User: The target is arabinogalactan endo-1,4-beta-galactosidase from Streptomyces.

Target sequence: MRTPKKTTALRALGTAVAALGLVAGVQAPSAVAAEGGGVWKNANSQRVLEVGGWSTANGALVNQWDFHGGANQRWVSTGKWIDGQYWGTLENANSDKCLEVADWGTGNGAIVRQWQCTGGANQQWNQHYYDDNVFYLINKHSGKCLEISGWSTVNGARAQQWDCHGGTNQLWVV

Starting minibinder sequence: MELTPEERRRYEMRERVKRIGYRGKREVLDILQEIYKETKDEEEKEEINDIMTEVFNIFNALIDALLALIQ

Computed backbone of the complex, before any changes:
């Protein structure tokens, strides 16, 4: 049986990538650690995804609001590539809770909220490329997109899931 | 309210870091995705998934570190 040269190349690549990850992580400034988590800006409104009122409670609603940099507006991505697709949680930096579609809902308009991380598919999101730093956020359970309801541009407008249609209220800029 | 010249320069530097970093991340992941689609061996497919996961994390960390330096 011949050992595939492709397997050897993949292991070499994995080793090199792991080494780069170690250096990048060790050399990161303290300010990066203090600001942990990405900011997701809605392309329609230019407002950012947040948990309202700095709530740490299960069930707290997710909405859009003017950027201020607080931990309730920062989301830590944790995930991996499975079957050629990225699936990961978005964990609120303030509460350590996961972005989810409530109650395993599959319908348009289902509530999006934070909840204790369970590993459930309703808490897993594909960051699907629209452009280099612009994504659809697609729920694993429902196959639907995270959006701001009704193309609203106001502070406090609620996030929900809806059939993916490419509208700017379903596009998220990092 | 208008940014000062210094504030605008830092804003533009941060936007440039994001543009270059996220483009690089996407291009590398696209290549790995093409290799994944052409791969038939299940063990090799899993190795490619792991590599894509590491690449994703490395680019995010690099971009975050660069943005923190610019502040």
């Amino acid at each position: 049986m011949r050992t595939p040269k492709k397997t050897t190349a993949l292991r070499a690549l994995g080793t090199a990538v792991a080494a780069l990850g170690l250096v990048a992580g060790v050399q990161a400034p303290s300010a990066v650690a203090a600001e942990g988590g990405g900011v997701w800006k809605n392309a329609n409104s230019q407002r950012v995804l947040e948990v309202g009122g700095w709530s740490t409670a299960n069930g707290a609603l997710v909405n859009q609001w003017d950027f201020h940099g607080g931990a309730n507006q920062r989301w830590v991505s944790t995930g991996k590539w499975i079957d050629g697709q990225y699936w990961g949680t978005l964990e609120n930096a303030n509460s350590d809770k996961c972005l989810e579609v409530a109650d395993w809902g599959t319908g348009n308009g289902a509530i999006v909220r934070q909840w204790q991380c369970t590993g459930g598919a309703n808490q897993q999101w594909n960051q699907h490329y629209y452009d280099d730093n612009v994504f659809y956020l697609i729920n694993k359970h429902s196959g639907k997109c995270l959006e701001i309801s009704g193309w609203s541009t106001v502070n406090g407008a609620r996030a929900q899931q809806w059939d993916c249609h490419g509208g700017t209220n379903q596009l998220w800029v990092v | 309210m208008e940014l000062t010249p210094e504030e605008r320069r830092r804003y533009e530097m941060r936007e440039r870091v994001k543009r270059i970093g996220y483009r690089g991340k996407r291009e590398v992941l696209d290549i790995l995705q093409e290799i994944y689609k052409e791969t038939k061996d299940e063990e090799e497919k899993e190795e490619i998934n792991d590599i894509m996961t590491e690449v994703f994390n490395i680019f995010n960390a690099l971009i975050d570190a660069l943005l923190a330096l610019i502040q």

All structures and binding effects here come from computation, not measurement.

The binder's Glu44 lies against target Lys6 and Leu10 and hydrogen-bonds to Thr7. What does methionine in its place do?

Reply: It is predicted to be neutral, so the starting design remains the parent. Met44 makes no lasting contact and the binder shifts, bringing its Glu47 against target Lys6. The Glu44 contacts appear dispensable.

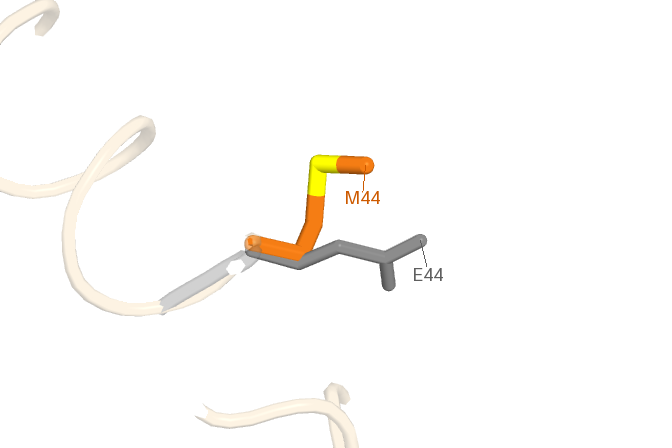
Methionine (orange) in place of Glu44 (gray), with the old binder overlaid on the new pose and no target residue (otherwise blue) near enough to draw. These views use one predicted model apiece and draw its polar contacts as dashes; some don't hold up in repeat predictions, and the text doesn't count them.

User: What about phenylalanine in place of Tyr22, tyrosine in place of Leu29, glutamine in place of Ile35 and arginine in place of Val55? Tyr22 contacts target Asp132, Asn133 and Val174, Leu29 meets target Trp81, Ile35 grazes target Lys6, and Val55 rests on target Val17.

Reply: Predicted binding is far weaker. The mutant cannot be placed reliably on the target, and no single substitution can be blamed.

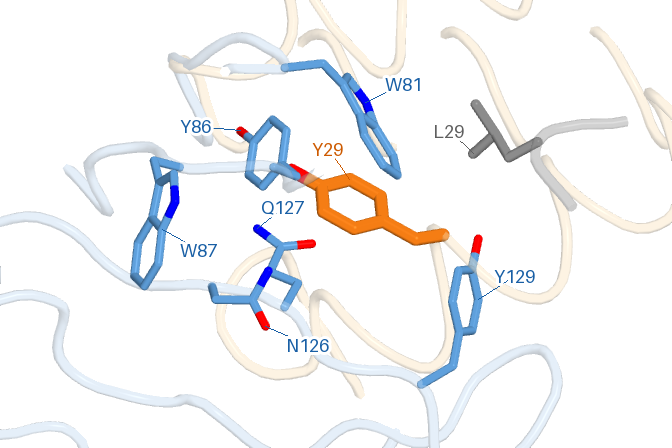
Tyrosine in place of Leu29, overlaid on the parent's pose near target Trp81, Tyr86 and Tyr129.

User: Suppose tyrosine in place of Leu29 comes with glutamate in place of Arg23, glutamine in place of Glu44 and tyrosine in place of Glu47? Arg23 forms a salt bridge with target Asp132, while Glu47 only brushes target Thr7, Leu10 and Arg11.

Reply: This is computed to be strongly unfavorable, with no clear binding arrangement. Both combinations contain Tyr29, which may crowd target Trp81, but neither isolates it.

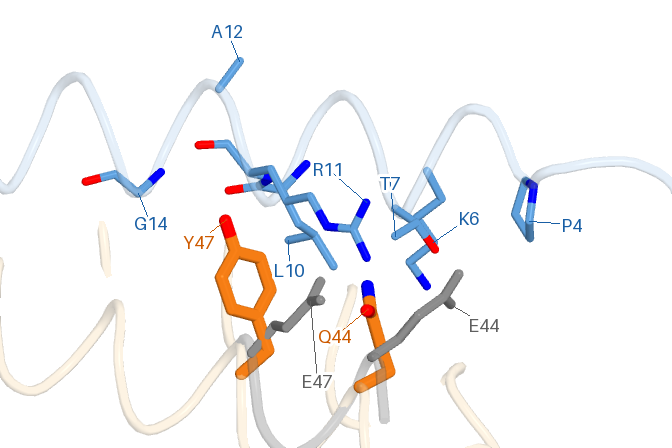
Glutamine in place of Glu44 and tyrosine in place of Glu47, overlaid on the parent's pose near target Lys6, Thr7, Leu10 and Arg11.

User: And valine in place of Ile58, which sits against target Val17, Leu20 and Gly21?

Reply: Predicted binding is about the same, and the parent stays. Val58 reaches only target Leu20, suggesting that isoleucine's extra carbon adds little.

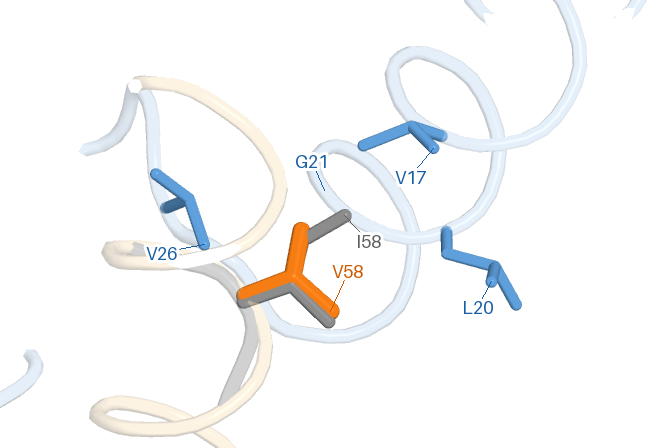
Valine in place of Ile58, beside target Val17, Leu20 and Gly21.

User: Binder Tyr36 rests on the target loop at Asp83 and Gly84. How does arginine fare there?

Reply: It is predicted to be neutral and is not kept. Arg36 forms a salt bridge with target Asp83, but binder Asn49 loses its hydrogen bond to the target's Gly84 backbone, perhaps offsetting the gain.

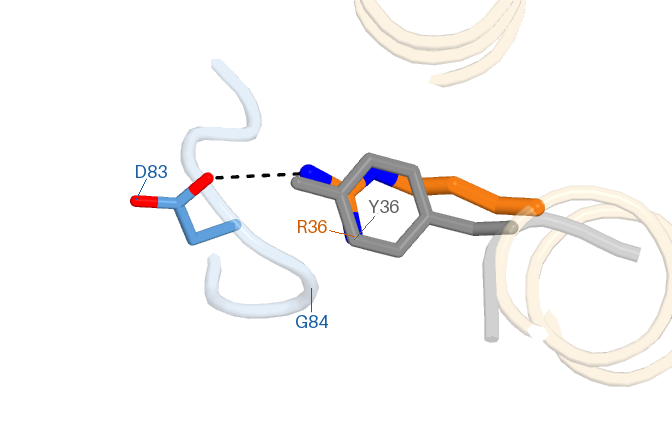
Arginine in place of Tyr36, beside target Asp83 and Gly84.

User: What about glutamate in place of Arg26? The arginine lies against target Tyr129 and forms salt bridges with Asp131 and Asp132.

Reply: That is predicted to be deleterious, and the binder's position becomes uncertain. The target's aspartates probably repel the new negative charge.

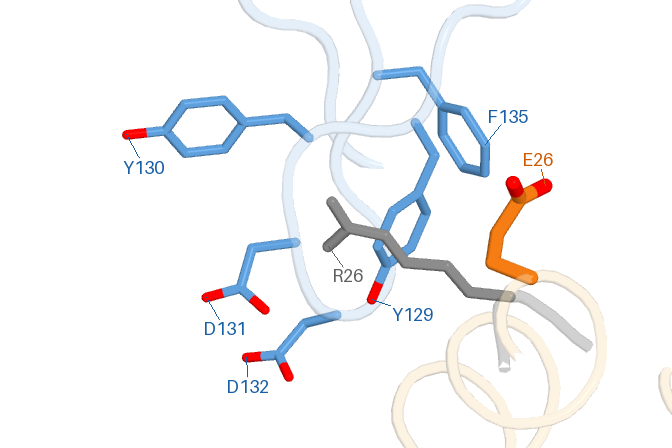
Glutamate in place of Arg26, near target Tyr129, Asp131 and Asp132.

User: Consider isoleucine in place of Leu32, methionine in place of Glu44, leucine in place of Met52 and valine in place of Ala65. Leu32 grazes target Leu13, Glu44 meets target Lys6, Thr7 and Leu10, Met52 lies on target Trp81, and Ala65 has no regular partner.

Reply: Predicted binding is weaker, without a dependable pose. Met44 alone is computed to be neutral, which points to the other substitutions or their combination.

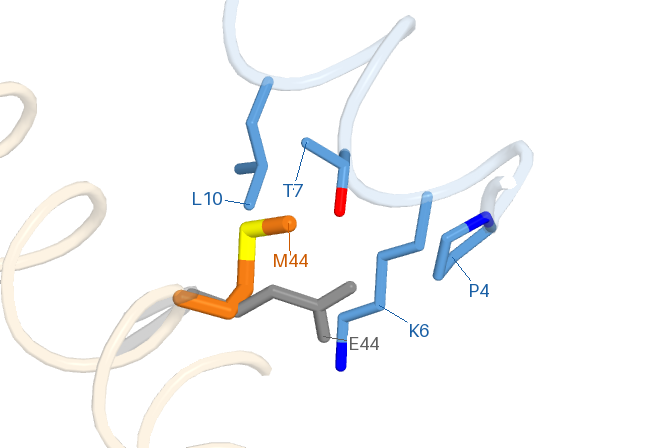
Methionine in place of Glu44, overlaid on the parent's pose near target Lys6, Thr7 and Leu10.

User: Asn49, on the binder's second helix, touches target Trp81 and hydrogen-bonds to the Gly84 backbone. What does aspartate do there?

Reply: It is predicted to be beneficial, and this mutant becomes the parent. Asp49 contacts target Trp81 and Ile82 and hydrogen-bonds to the backbone of Asp83 and Gly84. A carboxylate accepts hydrogen bonds well from backbone amides, which plausibly outweighs the nearby negative charge of target Asp83.

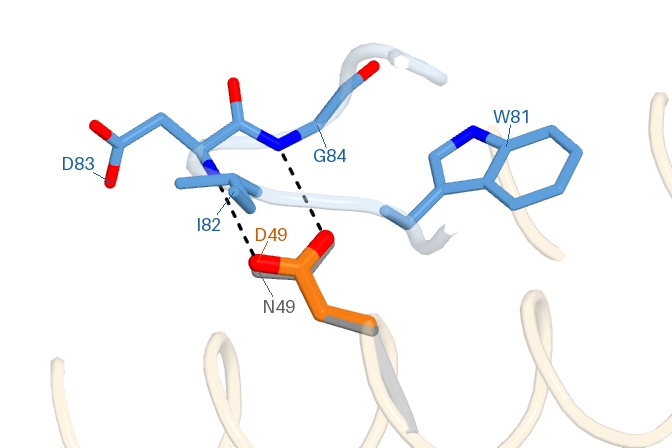
Aspartate in place of Asn49, with target Trp81, Ile82, Asp83 and Gly84.

User: How about leucine in place of Arg19, glutamate in place of both Ile31 and Ala61, and alanine in place of Leu69? Ala61 skims target Ala24 and Val26, and the others make no consistent contact.

Reply: Predicted binding is stronger, and all four pass into the parent. Leu19 brushes target Asp132 and Asn133, while the rest have no steady partner. Binder Lys18 gains a hydrogen bond to the target's Val174 backbone, and binder Ile35 and Phe56 reach target Leu10 and Ser77, respectively, though contacts with target Lys6 are lost. The benefit may be indirect and cannot be assigned to one substitution.

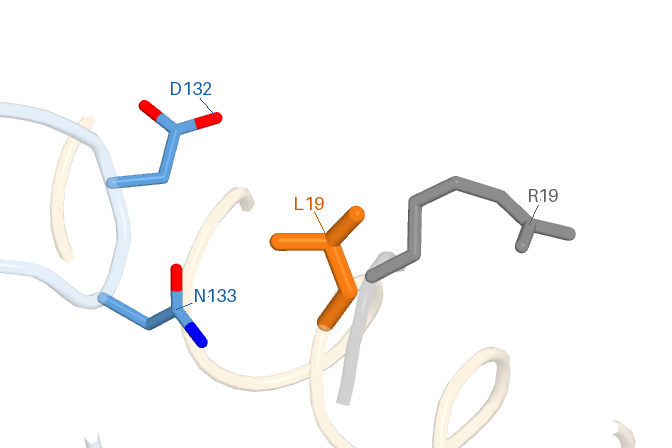
Leucine in place of Arg19, near target Asp132 and Asn133.

User: Binder Glu47 now forms a salt bridge with target Arg11. What if alanine replaces it?

Reply: The computed effect is neutral, and Glu47 stays. Ala47 makes no stable contact, so the bridge seems to contribute little.

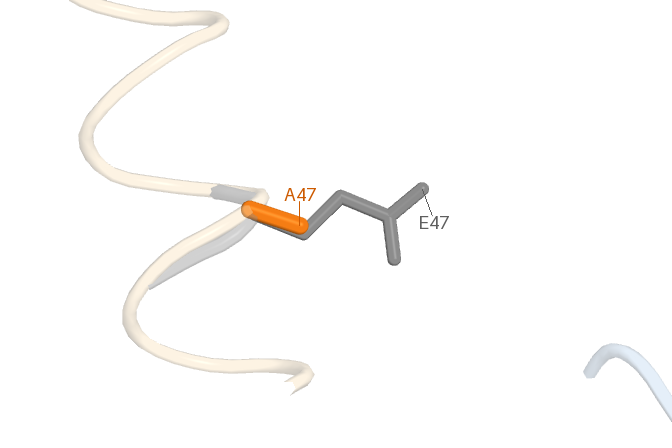
Alanine in place of Glu47, with the old binder overlaid on the new pose and no target residue near enough to draw.

User: And histidine in place of Arg26, the partner of target Tyr129, Asp131 and Asp132?

Reply: It is computed to be unfavorable. His26 lies against target Tyr129 and Phe135, but the salt bridges disappear, probably because histidine is shorter and mostly uncharged.

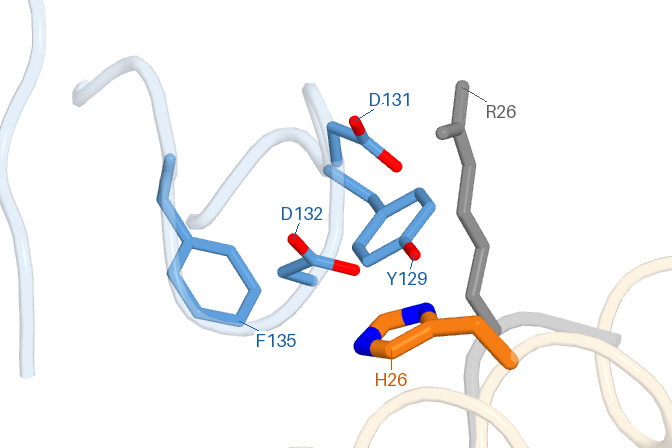
Histidine in place of Arg26, with target Tyr129, Asp131, Asp132 and Phe135.

User: What does arginine in place of Tyr36 do in this parent, where the tyrosine touches target Asp83 and Gly84 and hydrogen-bonds to the latter's backbone?

Reply: Predicted binding is essentially unchanged, so Tyr36 remains. Arg36 touches the same residues without the hydrogen bond, suggesting that either long side chain can cover this loop.

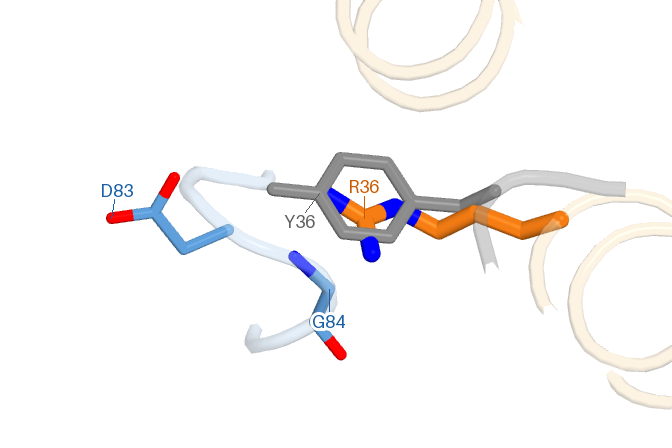
Arginine in place of Tyr36, next to target Asp83 and Gly84.

User: What about aspartate in place of Met52, which rests on target Trp81?

Reply: It is predicted to be severely deleterious, and no well-defined complex emerges. A short, charged side chain probably loses the nonpolar contact with the tryptophan ring and is costly to bury.

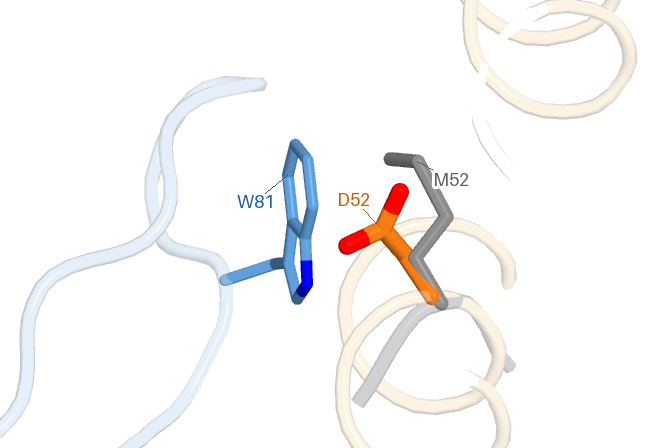
Aspartate in place of Met52, overlaid on the parent's pose beside target Trp81.

User: And leucine in place of Ile51, which contacts target Leu10?

Reply: The prediction is neutral, leaving the parent unchanged. Leu51 only skims target Leu10, Gly14 and Val17, so a close fit here seems unnecessary.

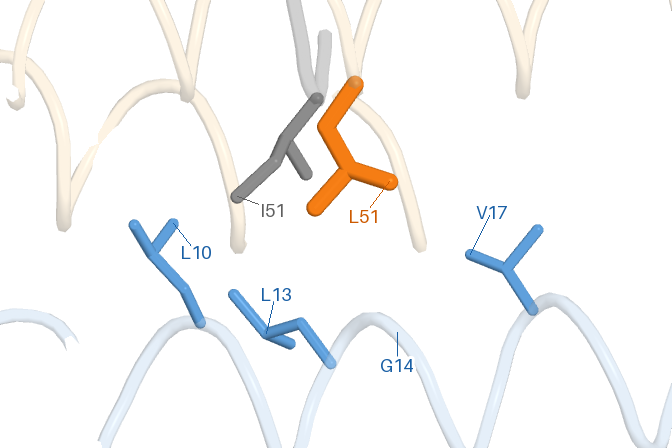
Leucine in place of Ile51, near target Leu10, Gly14 and Val17.

User: Phe56, on the binder's second helix, touches target Ser77 and Tyr86. How does tryptophan fare in its place?

Reply: It is computed to be favorable and joins the parent. Trp56 fits against target Trp81, Tyr86, Gln127, Tyr129 and Phe135 and hydrogen-bonds to Tyr86. Binder Leu29 also gains contact with target Tyr129, and binder Gln33 with target Trp81. The larger ring likely fills this aromatic patch more completely.

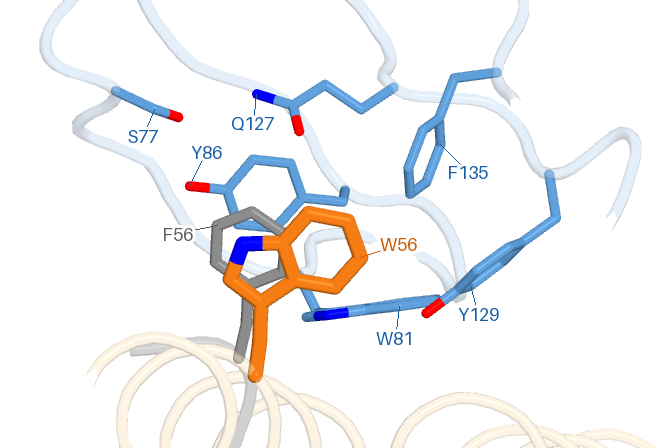
Tryptophan in place of Phe56, among target Trp81, Tyr86, Gln127, Tyr129 and Phe135.

User: What about isoleucine in place of Arg26, which still meets target Tyr129 and pairs with Asp131 and Asp132?

Reply: Predicted binding is weaker. Ile26 touches target Tyr129 and Asp132 without salt bridges, the binder shifts, and its Trp56 loses target Phe135. As with glutamate and histidine, losing the positive charge is the likely cause.

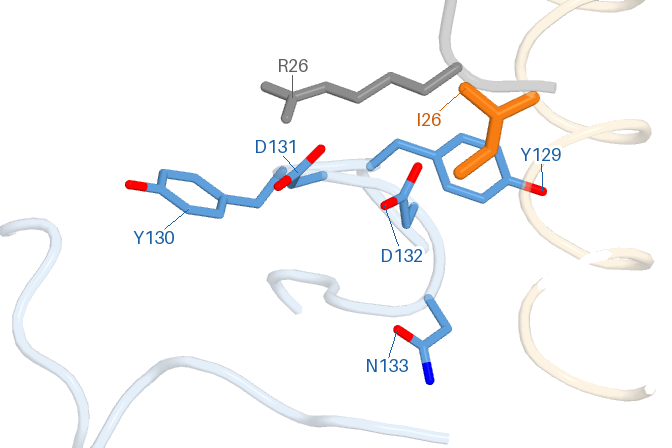
Isoleucine in place of Arg26, near target Tyr129, Asp131 and Asp132.

User: And arginine in place of Ala65, which has no persistent target contact?

Reply: It is predicted to be neutral and is not adopted. Arg65 hydrogen-bonds to target Gln27 and the Ala24 backbone, so the contacts alone do not explain the lack of gain.

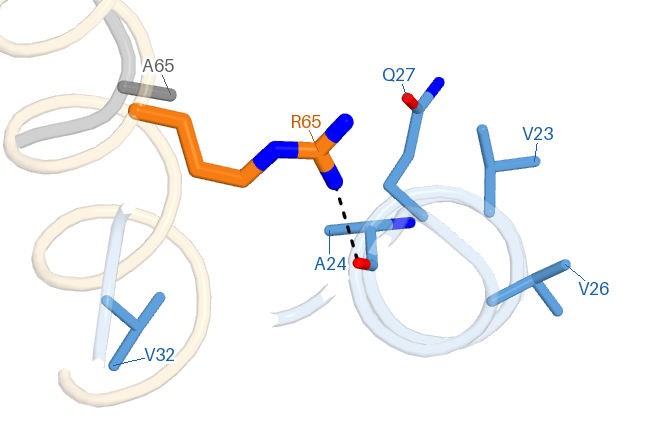
Arginine in place of Ala65, near target Ala24, Val26 and Gln27.

User: Which design is best overall?

Reply: It is the parent carrying Leu19, Glu31, Asp49, Trp56, Glu61 and Ala69, whose predicted binding is far stronger than the starting design's.

Final sequence: MELTPEERRRYEMRERVKLIGYRGKREVLDELQEIYKETKDEEEKEEIDDIMTEVWNIFNELIDALLAAIQ

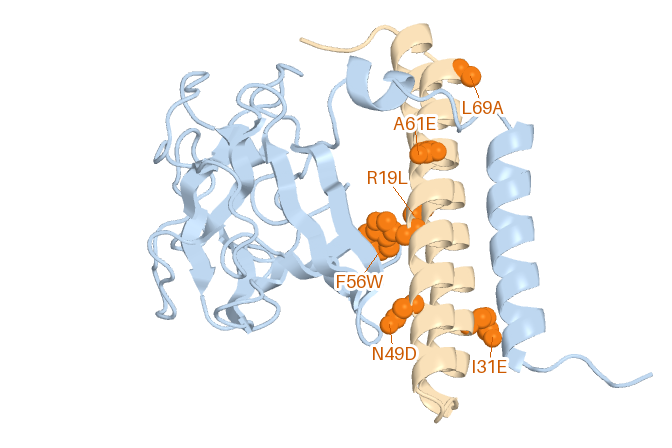
The final complex, with the target pale blue, the binder pale orange and side chains that differ from the start as orange spheres.

User: What does this target want from a binder?

Reply: The predictions favor large, mostly nonpolar side chains against the aromatic residues of the target's strands: tryptophan at binder position 56, and methionine at 52 against target Trp81. They also favor aspartate at binder position 49, hydrogen-bonding to the target's loop backbone at Asp83 and Gly84, and arginine at 26, pairing with target Asp131 and Asp132.

Binder positions 36, 44, 47, 51, 58 and 65 tolerate the single substitutions tried, and new polar contacts at 36 or 65 bring no predicted gain. The predictions argue against removing the positive charge at 26, putting aspartate at 52 and, less certainly, replacing Leu29 with tyrosine.